The nanobody covers a surface of β-strands and adjoining loops on the molybdenum-pterin-binding protein MopB from Neisseriaceae, possibly a single domain of it. All structures are computed, and changes in binding reflect a prediction model's assessment of each interface rather than any measurement.

Target sequence: MKTSARNRFGGIIQDVQTLNGVCEVTVQCGDTTIISQISPQAQARLQPKVGSGAVVMVKAPFIILMTEIEPLRLSAENVLHGTVVRLEKGAVNHTVMLELFDGLTVTATITLHSSENLDIHIGQKMAAVFNAANTILGVM

Starting nanobody: QVQLVESGGGLVQAEGSLRLSCLVSGDYDPDDSKGWYRQAPGKQREFVARIGFSGALYYADSVRGRFTISKDNSKKTLYLQMGSLQPEDTAVYYCRLAGSFAYWGQGTQVTVSS

Numbering is sequential along each chain, without an antibody scheme. Initially, binder R50 in CDR2 forms a salt bridge with target E99, hydrogen-bonds to the backbone of target F101 and lies against target D102 and G103. In CDR3, binder R96 engages target D102, binder G99 and S100 hydrogen-bond to target T105, and binder F101 rests on target R8, G10 and V55. Mutations always refer to the binder, and each variant is built on and compared with the running best.

S100V/A102I, in CDR3, increases predicted affinity and becomes the running best. The pose shifts: position 100 trades its hydrogen bond to target T105 for a backbone pairing with target G10 and contact with R8. Binder I102 settles against target L104, which alanine only grazed, and the salt bridge to target R86 passes from binder D29 to binder D31. Added nonpolar contact plausibly helps, though neither mutation is tested alone.

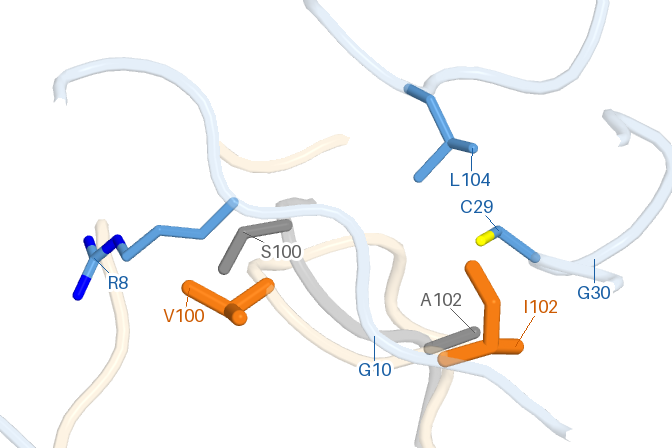
S100V/A102I near target R8, G10 and L104, with the old binder laid onto the new pose, old side chains in gray, new ones in orange and target residues in blue. Each close-up shows one of several predicted models, with close polar atoms joined by dashes; the text follows the consensus of the predictions, so the two can differ.

V100H/I102D is strongly disfavored by the calculation, which finds no reliable binding arrangement. Both positions become polar, and a carboxylate would be a poor partner for target L104, previously met by isoleucine.

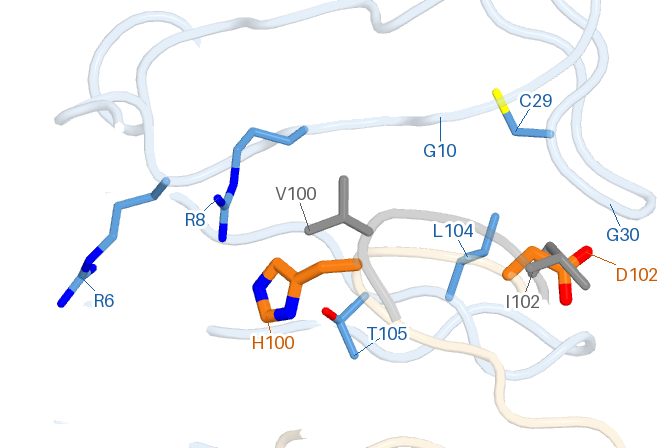
V100H/I102D laid onto the earlier pose, near target R8, G10 and L104.

With R50S/V100Q, predicted affinity decreases sharply and the placement of the binder becomes uncertain. Serine lacks the charge and reach that arginine brings to target E99 through G103, while glutamine replaces the compact valine beside target R8. Either could be responsible.

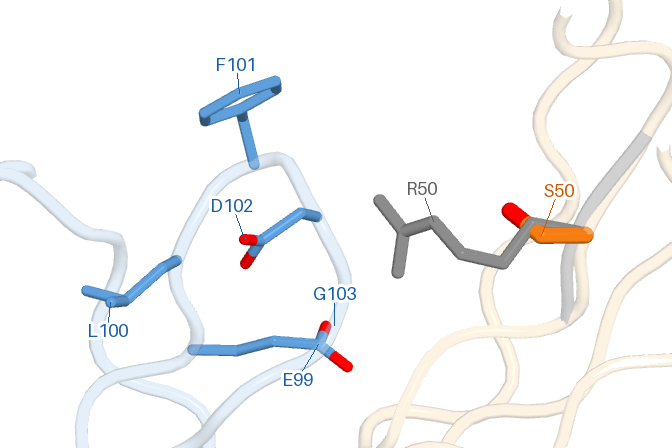
R50S laid onto the earlier pose, facing target E99 through G103.

R50H/I102Q also ranks far lower, without a dependable model of the complex. Histidine is shorter than arginine and mostly neutral, so it probably cannot reproduce the contacts with target E99 and F101. Glutamine meanwhile puts an amide where isoleucine met target L104.

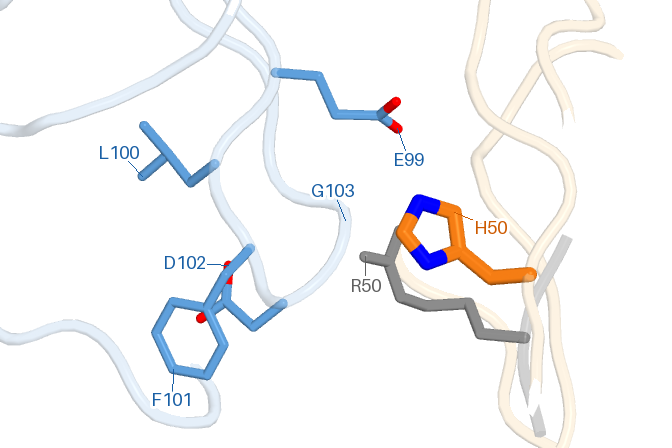
R50H beside target E99, F101 and D102.

R96F/F101W, in CDR3, is predicted to bind much worse, and no convincing pose emerges. Phenylalanine cannot donate arginine's hydrogen bond to the backbone of target D102, and tryptophan may be too large for the site at target G10 and V55.

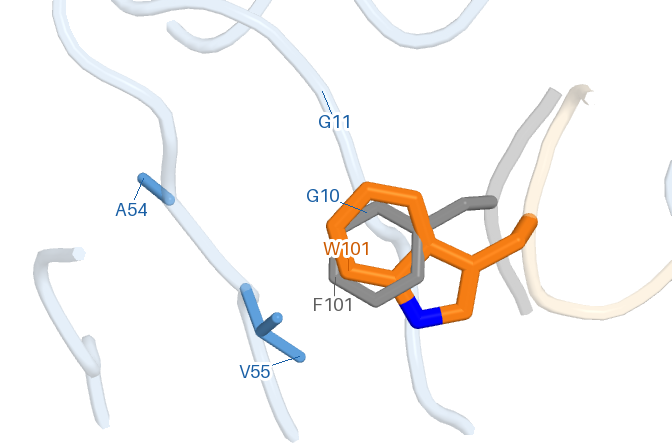
F101W laid onto the earlier pose, near target G10, G11 and V55.

The modelled interface improves with K34V/F53V, and both mutations are carried forward. Position 34, in CDR1, has no stable target contact before or after. In CDR2, valine keeps the backbone hydrogen bond to target E99 and the contact with T105, but gives up phenylalanine's contacts with target R86 and M97. Binder R96 gains a salt bridge to target D102, while binder A98 leaves target G103. The new bridge may contribute, but the contacts do not clearly explain the gain.

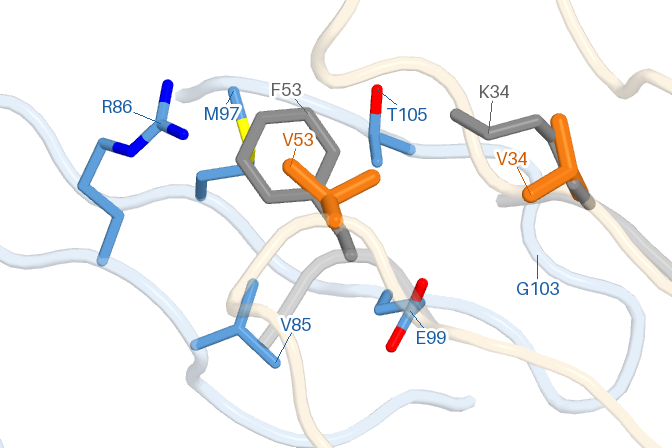
K34V/F53V, with target R86, M97, E99 and T105.

R50Y/F101K causes a large decrease in predicted affinity and leaves the complex poorly defined. Tyrosine removes the positive charge facing target E99. Lysine places a charge where binder F101 now covers target G10, G11, V55 and M140, a largely nonpolar patch that should suit a flat ring better.

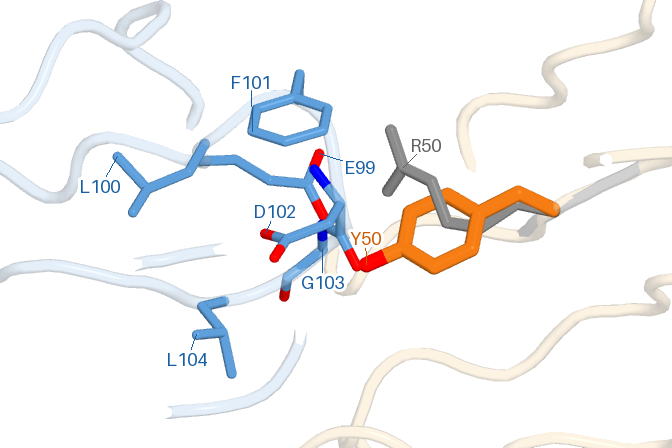
R50Y laid onto the earlier pose, facing target E99 through L104.

The calculation heavily disfavors R50I/G52T, in CDR2, and cannot place the binder with confidence. Isoleucine offers none of arginine's polar interactions, and threonine adds bulk where glycine only brushed target E99. Every tested replacement of binder R50 fares badly, suggesting that arginine matters, although each comes with a second mutation.

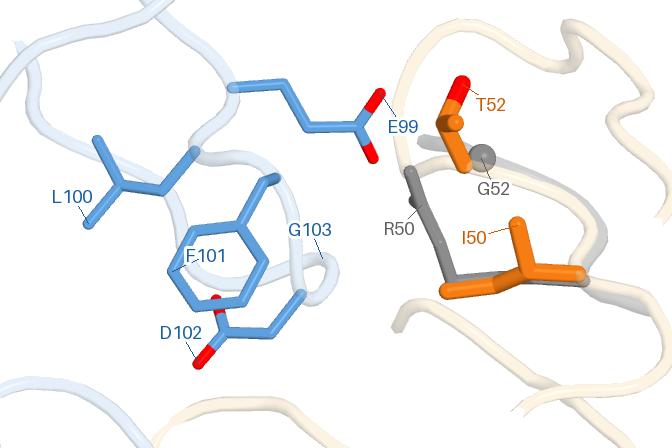
R50I/G52T laid onto the earlier pose, near target E99, F101 and D102.

S54V/A56T, also in CDR2, is predicted to bind better and becomes the running best. Binder V54 rests against target V85, which serine scarcely reached, while position 56 makes no lasting contact as either residue. The valine pairing is a plausible source of the gain, which comes despite loss of the salt bridge between binder D31 and target R86.

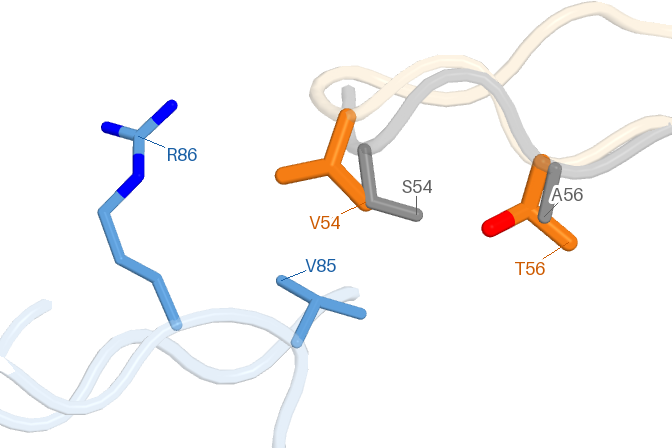
S54V/A56T, with target V85 and R86.

With V100I/F101L, the modelled interface deteriorates markedly. Binder I100 retains target R8 and the backbone pairing with G10, but loses the contact that valine has by now made with target V55. Binder L101 reaches only target G10, leaving G11, V55 and M140. Hydrophobicity alone therefore seems insufficient here, and shape probably matters.

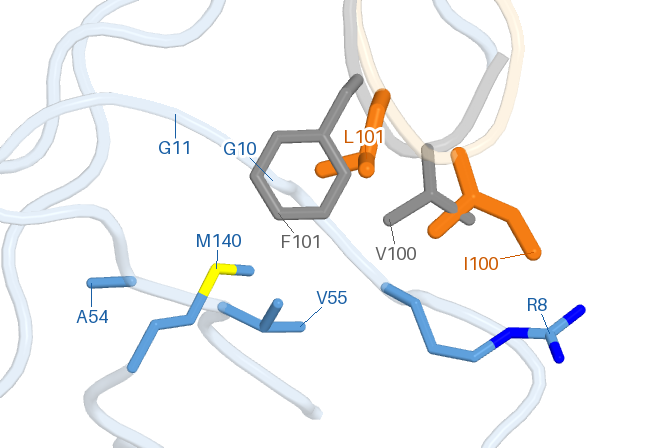
V100I/F101L against target R8, G10, G11, V55 and M140.

S33T/I102L ranks lower. In CDR1, threonine keeps serine's contact with target G103 and adds a hydrogen bond to its backbone, while leucine moves position 102 from target L104 to G30. Binder Y58 loses a hydrogen bond to target E99, binder F101 loses target G11, and binder V53 shifts from target T105 to M97. These changes may outweigh the added hydrogen bond and the restored salt bridge from binder D31 to target R86.

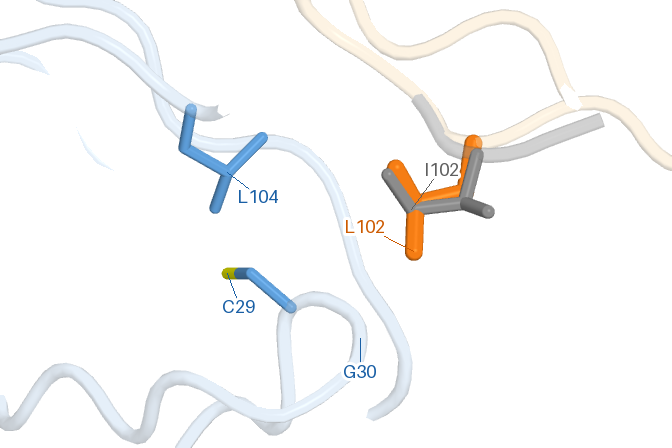
I102L near target C29, G30 and L104.

Predicted affinity drops steeply with S33K/I102V, and no trustworthy pose remains. A long, charged lysine may not fit where serine lies against target G103. Valine also shortens the side chain facing target L104, so the cause is not isolated.

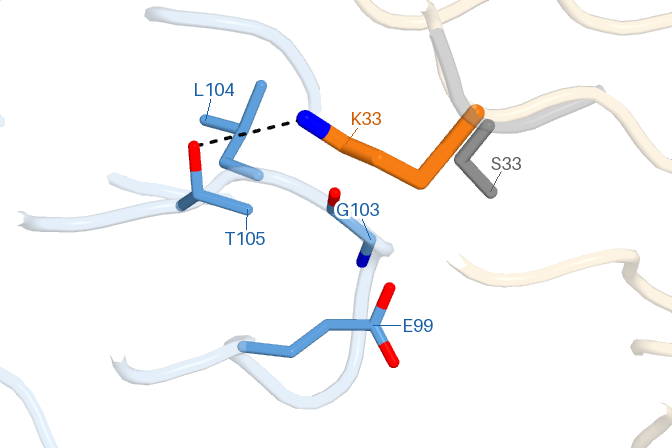
S33K near target E99, G103 and T105.

V53Y/V100H is predicted to bind far worse. Tyrosine keeps the backbone bond to target E99 but exchanges target T105 for V85 and M97. Histidine hydrogen-bonds to target R8 and the R6 backbone, yet loses the pairing with target G10 and the contact with V55. Binder G99 gains a backbone bond to target T105, while binder R50, Y58 and F101 each lose contact. The new polar bonds apparently do not compensate for the disturbed fit.

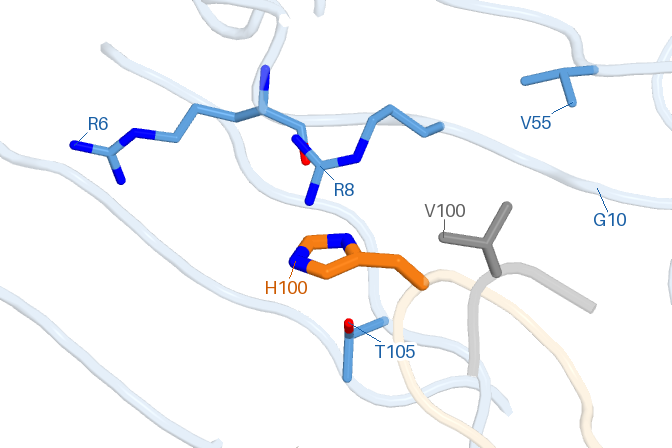
V100H among target R6, R8, G10 and V55.

V53L/V54M is strongly disfavored by the calculation. Leucine, like tyrosine, retains the bond to target E99 while turning from T105 to V85 and M97, and methionine moves position 54 from target V85 to R86. This part of CDR2 may prefer short, β-branched side chains.

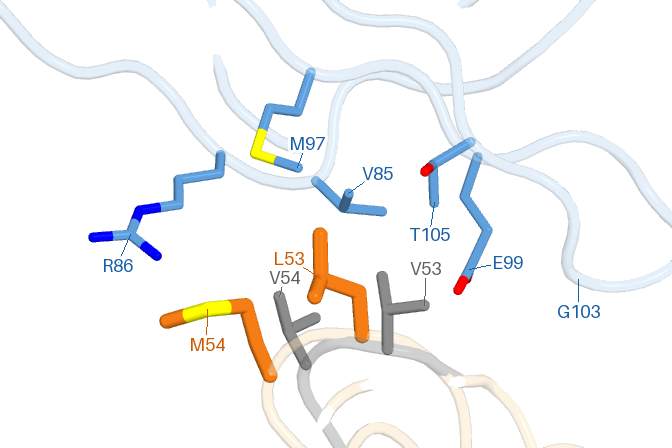
V53L/V54M near target V85, R86, M97 and T105.

S33A/I102T leaves predicted affinity essentially unchanged and is not carried forward. Alanine preserves the contact with target G103, while threonine touches target G30 instead of L104. Binder R50 loses its salt bridge to target E99 as binder R96 gains one to target D31. Neither the L104 contact nor the E99 bridge thus appears indispensable in this setting.

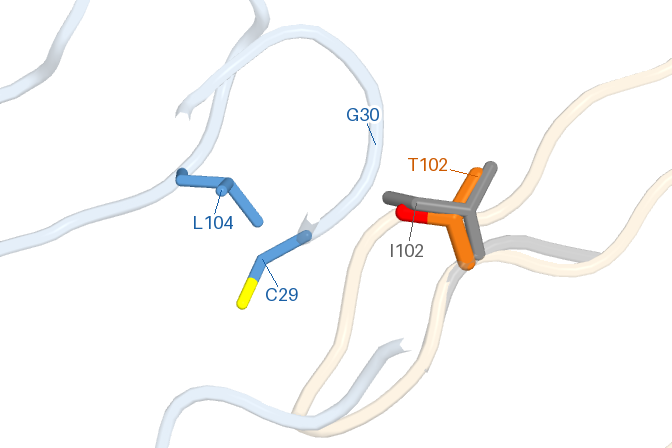
I102T near target C29, G30 and L104.

The best design overall carries K34V/F53V/S54V/A56T/S100V/A102I. It is predicted to bind far better than the start, with moderate confidence in the modelled interface.

Final nanobody: QVQLVESGGGLVQAEGSLRLSCLVSGDYDPDDSVGWYRQAPGKQREFVARIGVVGTLYYADSVRGRFTISKDNSKKTLYLQMGSLQPEDTAVYYCRLAGVFIYWGQGTQVTVSS

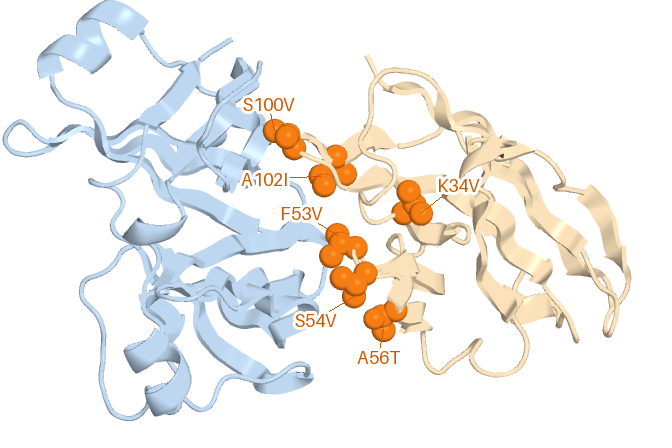
The final complex, with the target in pale blue, the binder in pale orange and side chains that differ from the start as orange spheres.

The predictions favor a binder that combines polar contacts along target E99 through G103 with closely fitted nonpolar contacts on the neighboring strands, although paired mutations make each preference an inference. The polar contacts come from arginine at binder positions 50 and 96, supported by Y58. In CDR3, valine suits position 100, beside target R8, G10 and V55, and phenylalanine suits position 101, over target G10, G11, V55 and M140. Position 102 does well with isoleucine against target L104, though threonine is tolerated alongside S33A. In CDR2, valines at 53 and 54 fit target T105 and V85, and in CDR1 serine or alanine at 33 fits against target G103. The calculations argue against replacing binder R50, R96 or F101, enlarging the valines at 53, 54 or 100, or introducing charge at 33 or 102.